A phenylalanine in a loop sits beside a largely hydrophobic patch on the target, a YqcC family protein from an unclassified Pseudoalteromonas. Nothing here has been assayed: structures and effects on binding are all predictions.

Target sequence: MYDKTASLLQQLETQLQAHKLWQAEPIDAHLLHSGQPFCVDTLRFEQWLQFVFIVKMRVLVQNRAVLPSSIALTPMAEVQWPGRYLDVHKVLTALDQHLSHDAGGTYE

Starting minibinder: SELKIVKFSDKELKEKVKNFEKLLKKIGVSSKKIKKYVKLVEKMLKKAKKEGKSQKEAEKEVIKKHPEAKKFMRFVRFFLLMVELALLAKANQ

A model of the two together, with the target as the first chain:
Amino acid sequence: MYDKTASLLQQLETQLQAHKLWQAEPIDAHLLHSGQPFCVDTLRFEQWLQFVFIVKMRVLVQNRAVLPSSIALTPMAEVQWPGRYLDVHKVLTALDQHLSHDAGGTYE
Amino acid sequence: SELKIVKFSDKELKEKVKNFEKLLKKIGVSSKKIKKYVKLVEKMLKKAKKEGKSQKEAEKEVIKKHPEAKKFMRFVRFFLLMVELALLAKANQ
Repeated sequence: MYDKTASLLQQLETQLQAHKLWQAEPIDAHLLHSGQPFCVDTLRFEQWLQFVFIVKMRVLVQNRAVLPSSIALTPMAEVQWPGRYLDVHKVLTALDQHLSHDAGGTYE
Repeated sequence: SELKIVKFSDKELKEKVKNFEKLLKKIGVSSKKIKKYVKLVEKMLKKAKKEGKSQKEAEKEVIKKHPEAKKFMRFVRFFLLMVELALLAKANQ
């Protein structure tokens, strides 16, 4: 569980870097404290992945904590990057499937 | 285990609905569709809180009654992931 999650998070970072979606400069702290616990109104999706999702998931993995049980990252990728960065989409799909095991799959 | 919607206060639910509205605006949903979907999500969360349902259970009921909402509910799941991450990360500091 945790080793595979850490591997997928590293693959996500690598693919964001390869597509120049990974930002080298620090993010402005006020963008993380916008009064929204999710920073949805201040961050682009790739910034949210880099500075919120990967950061928080790595803390949970390092501490062997409870991980999110329902992950749906691909809907945002499909809207933000339709037909672009397919390698990033593949890693996000793997994360969704790895962490969101649902025996029924009632939606498709 | 799934995050239970019943654990949110009414104030927290209203804030989540506002954040969902901002998400829909950010991804380019029209104003008319935003009002429709925000109202649907608000009803879903309030009903699920009253009945003590998980977010998955509430989502299944909405899709059963409103099959056209299936694609839209994927964005609700992303929003609820964002909520879950914030709660889990805070609990582990």

That residue, the target's Phe38, meets binder helices 1 and 4. Helix 4 also lays Phe78, Leu81, Met82 and Leu85 across the patch, which includes target Trp48, Phe53, Leu73 and Met76. All edits are to the binder, and each candidate is built on the running best, initially this design.

I'd call N19A/L23N a predicted loser for binding the target. In helix 1, Asn19 hydrogen-bonds to target Gln36 and touches Phe38, while Leu23 rests on target Val40 and Met76. The variant cannot be placed reliably, but alanine cannot keep that hydrogen bond, and asparagine seems a poor partner for nonpolar neighbors.

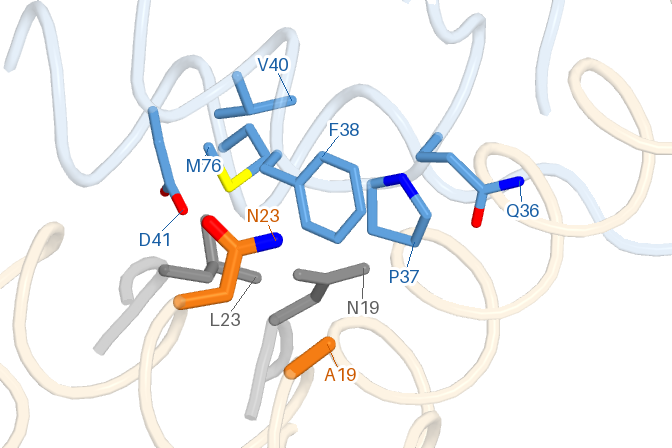
N19A/L23N, with old side chains gray, new ones orange, and target residues including Gln36, Phe38, Val40 and Met76 blue. Dashes in these pictures mark polar contacts in a single prediction; the text goes by what most predictions agree on, which may be fewer bonds.

What the L81H/L85F variant does to predicted binding, relative to the running best, is reduce it. Leu81 fits against target Pro68, Ile71 and Leu73, and Leu85 against target Phe53 and Met57. The new pose is uncertain; histidine's polarity or phenylalanine's bulk could be responsible.

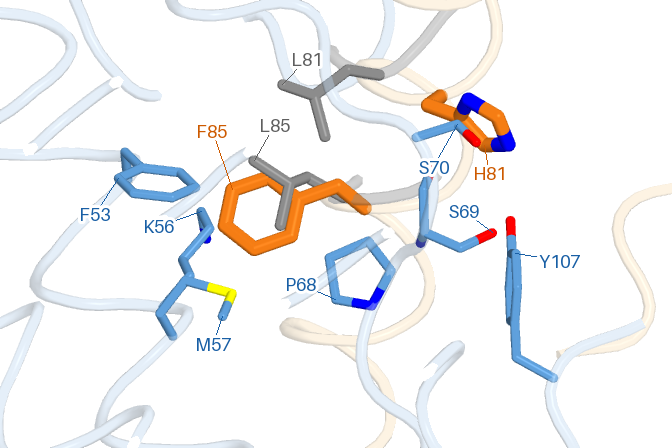
L81H/L85F near target Phe53, Met57 and Pro68.

What K70Y/M82Y/E84K does, basically, is sharply reduce predicted binding. Lys70 only grazes the target, but Met82 lies among target Phe38, Val40 and Trp48, and Glu84 hydrogen-bonds to the target's Ser69 backbone. Without a dependable pose, I can only suspect crowding at 82 or loss of that bond.

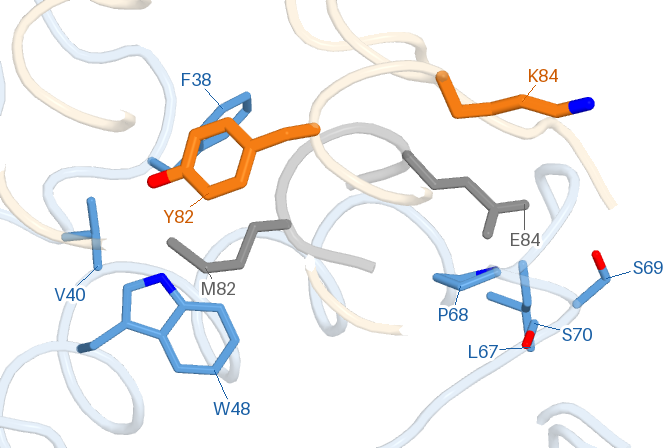
M82Y/E84K laid onto the earlier pose, near target Phe38, Trp48 and Ser69.

I'd call I27K/E84D/A89K a heavy loser for predicted binding. Ile27 covers target Met76 and Val79, where a charge is probably unwelcome. Asp84 shortens the reach toward target Ser69, and Lys89 replaces an alanine touching target Lys56. No trustworthy pose emerges, and the effects cannot be separated.

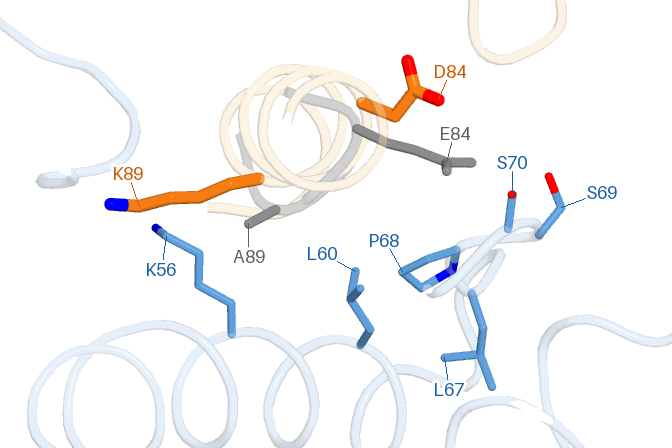
E84D/A89K laid onto the earlier pose, near target Lys56, Pro68 and Ser69.

What R74Y/L81T does to modelled binding, relative to the running best, is weaken it. Tyrosine cannot keep Arg74's salt bridge to target Glu78, and threonine offers less hydrocarbon than Leu81 to target Ile71 and Leu73. Either could matter, though the variant's placement is unresolved.

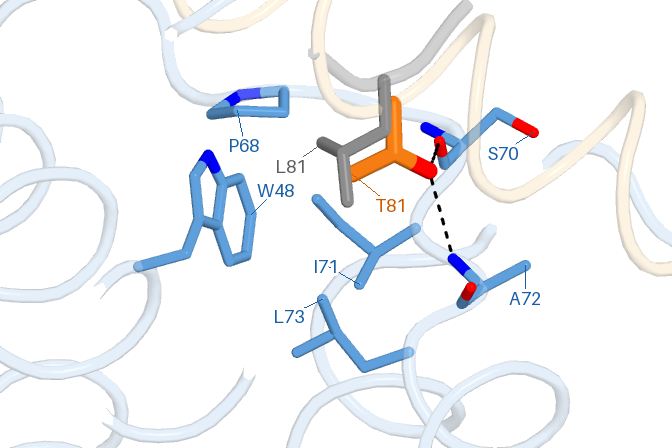
L81T among target Trp48, Pro68, Ile71 and Leu73.

What E15N/K26R/F75Y does, basically, is lower expected binding. Glu15 hardly reaches the target, Lys26 hydrogen-bonds to the target backbone at Val40 and Leu43, and Phe75 leans on target Pro75 and Val79. A bulkier charged tip or an added hydroxyl may fit badly, but there is no firm pose to check.

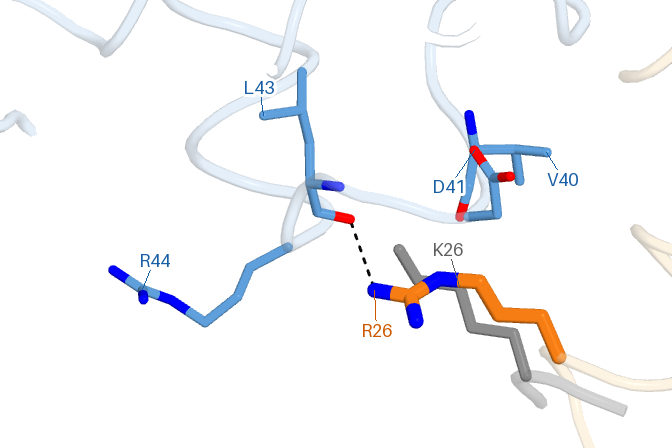
K26R beside target Val40, Asp41 and Leu43.

I'd call N19H/F78L/M82W about neutral for predicted binding. Phe78 contacts target Phe45, Trp48, Leu73 and Met76; in a shifted pose, Leu78 reaches only target Phe38 and Met76. His19 and Trp82 both settle against target Pro37, so new loop contacts may offset those lost around Trp48. The edits are not kept.

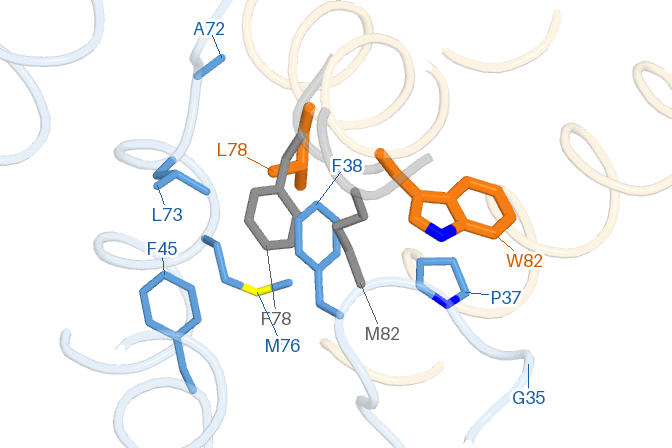
F78L/M82W near target Pro37, Phe38, Phe45 and Met76.

What the K26V/A86I variant does to computed binding, relative to the running best, is essentially nothing. Val26 gives up lysine's hydrogen bonds but still touches target Val40, while Ile86 reaches target Pro37, which alanine did not. Loss and gain may cancel, and the starting design stays.

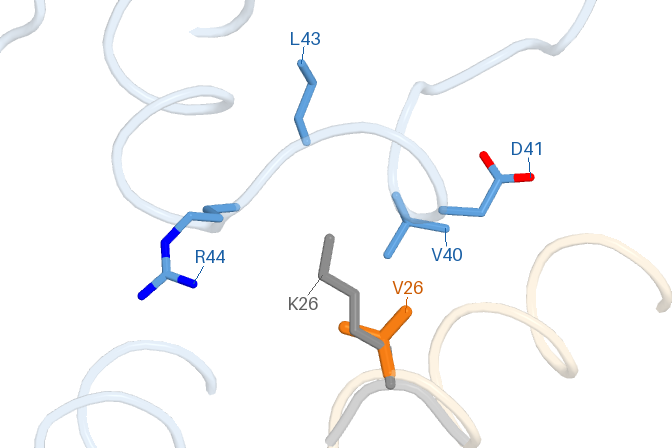
K26V beside target Val40, Asp41 and Leu43.

What K56Y/F78M does, basically, is cut predicted binding severely. The binder's Lys56 can no longer pair with target Asp102, and the ring lying against target Phe45 and Trp48 is gone. No reliable pose results. Since leucine at 78 is tolerated alongside other edits, I can't simply blame the missing ring.

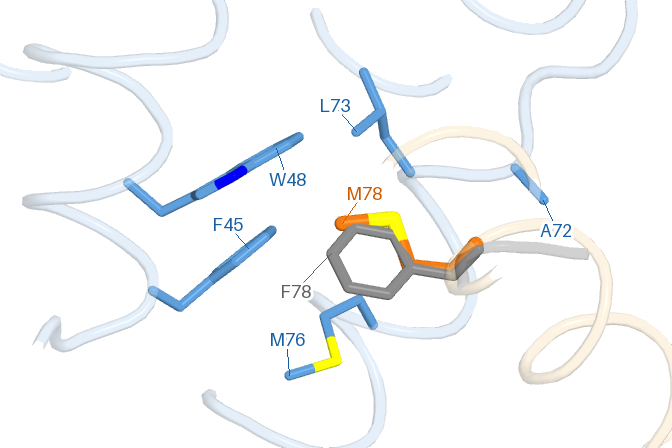
F78M among target Phe45, Trp48, Leu73 and Met76.

I'd call I63L/E84Y/A86E a predicted winner for binding the target. Tyr84 drops glutamate's bond to target Ser69 but stays on Pro68, and the binder's Ser1 now pairs backbone to backbone with target Leu67 and Ser69. Glu86 picks up target Pro37, position 63 stays off the interface, and Leu85 and Leu88 lose some packing. The new backbone pairing plausibly helps, though no edit is isolated. All three enter the running best.

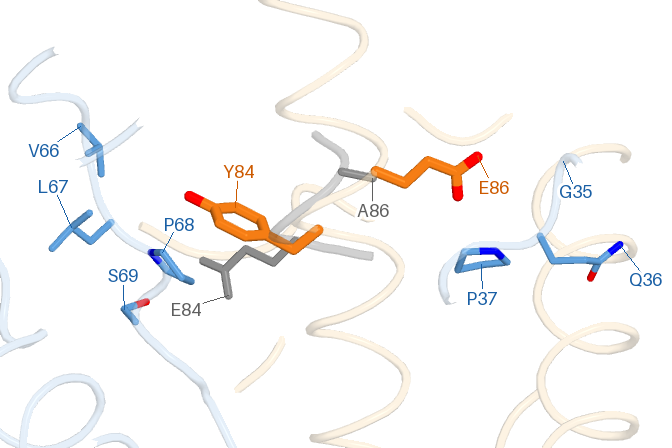
E84Y/A86E near target Pro37, Pro68 and Ser69.

What S1V/Y84F does to predicted binding, relative to this new running best, is reduce it. Phe84 keeps the contact with target Pro68, but Val1 trades serine's backbone hydrogen bonds for contact with target Val66. Losing that pairing is a plausible cost, although the tyrosine hydroxyl disappears too.

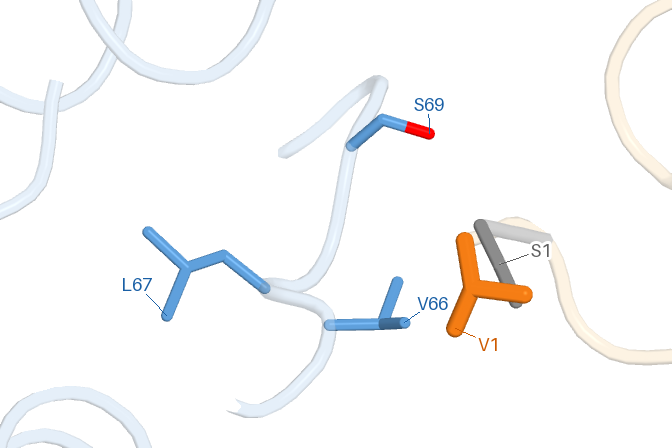
S1V beside target Val66, Leu67 and Ser69.

What K16M/N19Q does, basically, is boost predicted binding. In the running best, Asn19 touches only target Pro37. Gln19, one methylene longer, keeps that contact, hydrogen-bonds to target Gln36 and reaches Phe38. Lys16 merely brushed the loop and Met16 has no steady contact here, so I suspect the glutamine, without proof. Both edits carry forward.

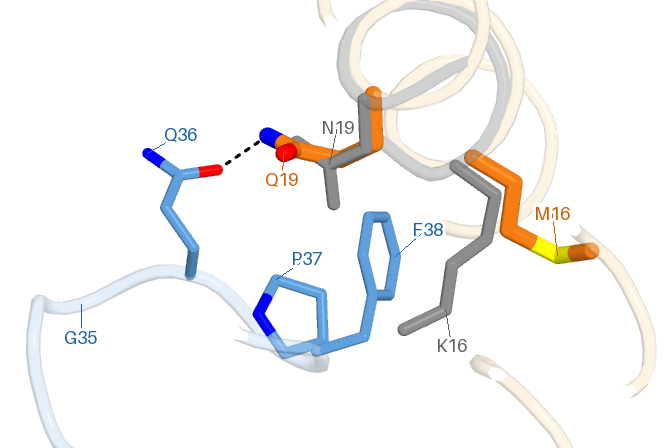
K16M/N19Q beside target Gln36, Pro37 and Phe38.

I'd call K56D/M82F/L85A a major loser for modelled binding. Met82 sits on target Val40 and Trp48, and Leu85 on target Trp48, Phe53 and Lys56; the binder's own Lys56 makes only marginal contact. The variant has no convincing pose. Alanine probably leaves a hollow, and rigid phenylalanine may not fit where methionine does.

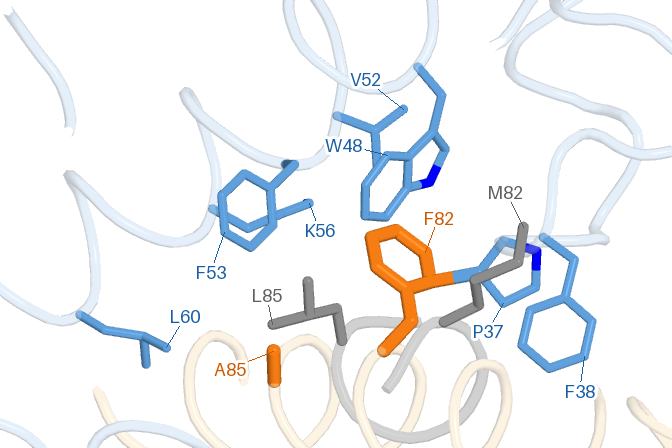
M82F/L85A near target Phe38, Trp48, Phe53 and Lys56.

What the E2Y/L23E variant does to expected binding, relative to the running best, is reduce it greatly. Glu23 loses leucine's hold on target Val40 and Met76, and the binder adopts a different pose. Where Glu2 hydrogen-bonded to target Ser70, Tyr2 meets target Ala72, Pro75 and Met76. The cost of burying a carboxylate at 23 could drive this rearrangement.

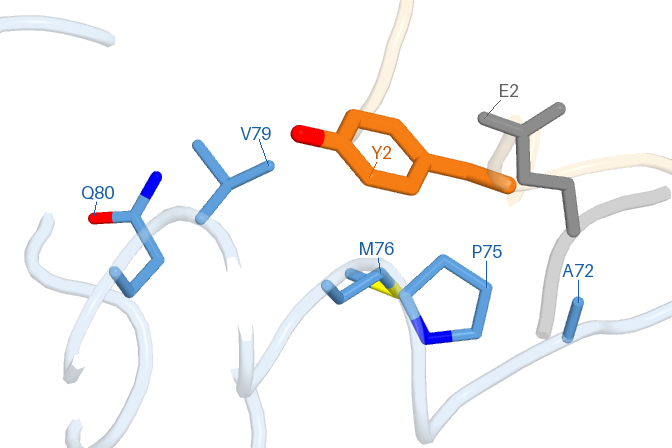
E2Y near target Ala72, Pro75 and Met76, with the old binder laid onto the new pose.

What E86A/A89K does, basically, is improve predicted binding. The restored Ala86 touches target Phe38, as glutamate did, and neither residue at 89 makes a steady contact. The contacts don't explain the gain, though removing a charge beside an aromatic ring might help. Both edits are kept, which suggests that A89K alone does not account for the I27K/E84D/A89K result.

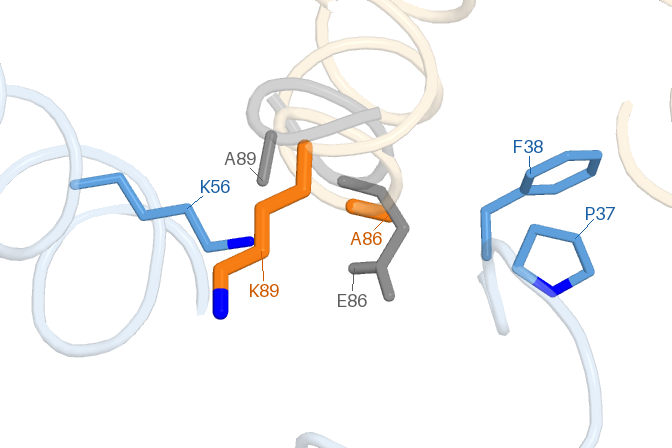
E86A/A89K near target Pro37, Phe38 and Lys56.

I'd call L87E/K89S roughly neutral for computed binding. Position 87 has no steady partner before or after. Ser89 gains a hydrogen bond to target Lys56 while the binder's Leu85 backbone loses its own, apparently an even exchange. The running best is unchanged.

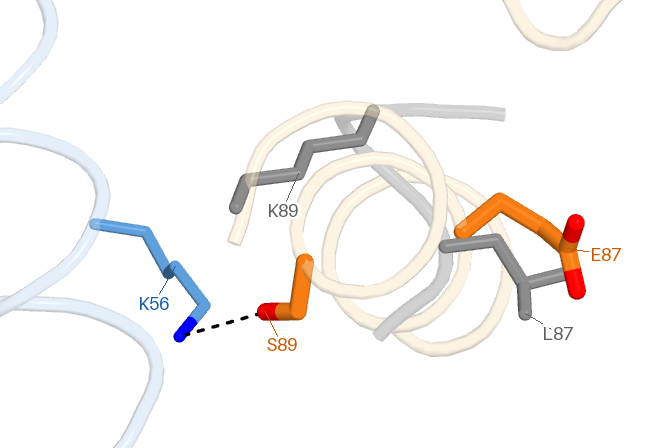
L87E/K89S with target Lys56, the old binder laid onto the new pose.

What S1Y/L87F does to predicted binding, relative to the running best, is reduce it steeply. Tyr1 touches target Val66 and retains backbone pairing with Ser69, but not Leu67, and the binder's Glu2 loses target Ser70. Phe87 adds contact with target Pro37 and Phe38. A disturbed N-terminus may outweigh that addition, as both candidates replacing Ser1 fare worse.

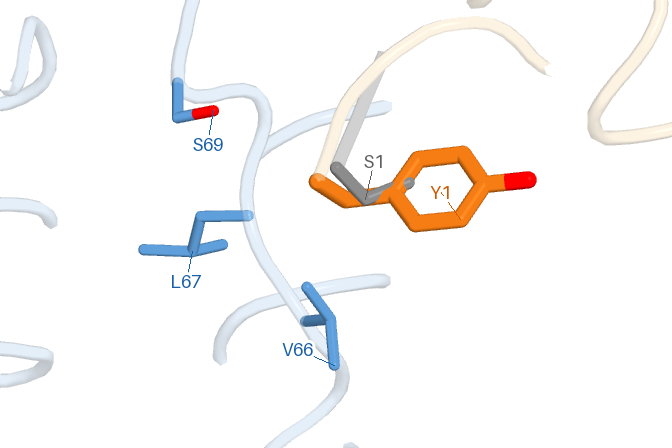
S1Y beside target Val66, Leu67 and Ser69.

What R77A/L88I does, basically, is weaken modelled binding. Arg77 stretches along target Ser70, Ile71 and Ala72, whereas alanine scarcely reaches Ala72. Ile88 keeps leucine's contact with target Leu60, while Leu81 slips off target Pro68. Losing arginine's long side chain seems the likelier cause.

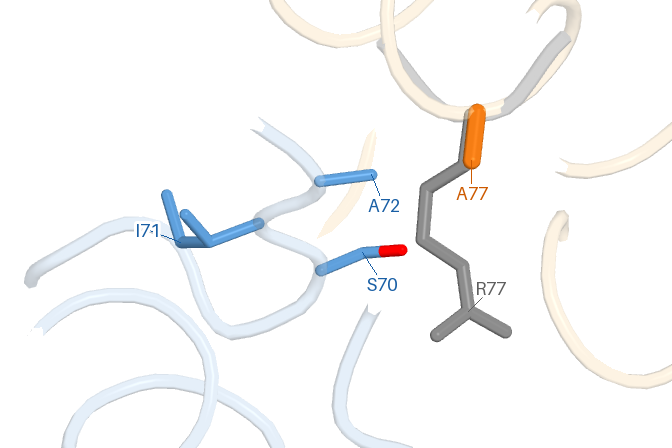
R77A beside target Ser70, Ile71 and Ala72.

The best design overall comes from the E86A/A89K candidate and differs from the start by K16M/N19Q/I63L/E84Y/A89K. It is predicted to bind far better, with a confidently modelled interface.

Final sequence: SELKIVKFSDKELKEMVKQFEKLLKKIGVSSKKIKKYVKLVEKMLKKAKKEGKSQKEAEKEVLKKHPEAKKFMRFVRFFLLMVYLALLKKANQ

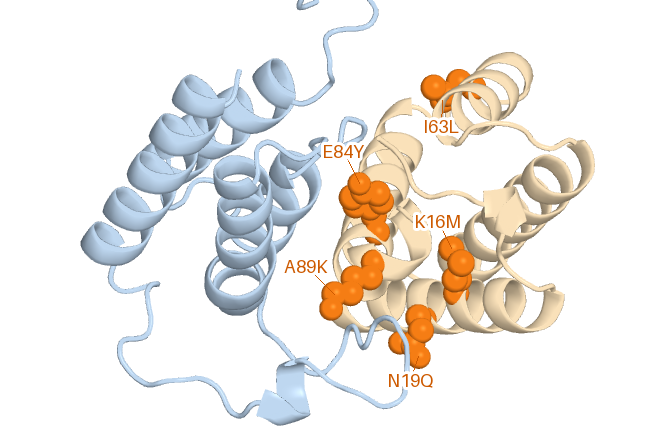
The final complex, with the target pale blue, the binder pale orange, and side chains that differ from the start as orange spheres.

The predictions favor a hydrophobic face on binder helix 4, with Phe78, Leu81, Met82 and Leu85 surrounding target Trp48 and Leu88 on target Leu60. Helix 1 extends it with nonpolar Leu23 and Ile27 against target Val40, Met76 and Val79. The target's Phe38 is best served by uncharged neighbors, here binder Met16, Gln19, Phe79, Val83 and Ala86.

At the rim, the favored binder has Tyr84 on target Pro68, a long Arg77 along target Ser70 to Ala72, Arg74 paired with target Glu78, and a small Ser1 whose backbone pairs with target Leu67 and Ser69. Positions 26 and 89 appear more permissive. Because the edits come in groups, the cautions are inferences: avoid polar or charged residues at binder positions 23, 27 and 81, large size changes at 85, and bulkier residues at the N-terminus.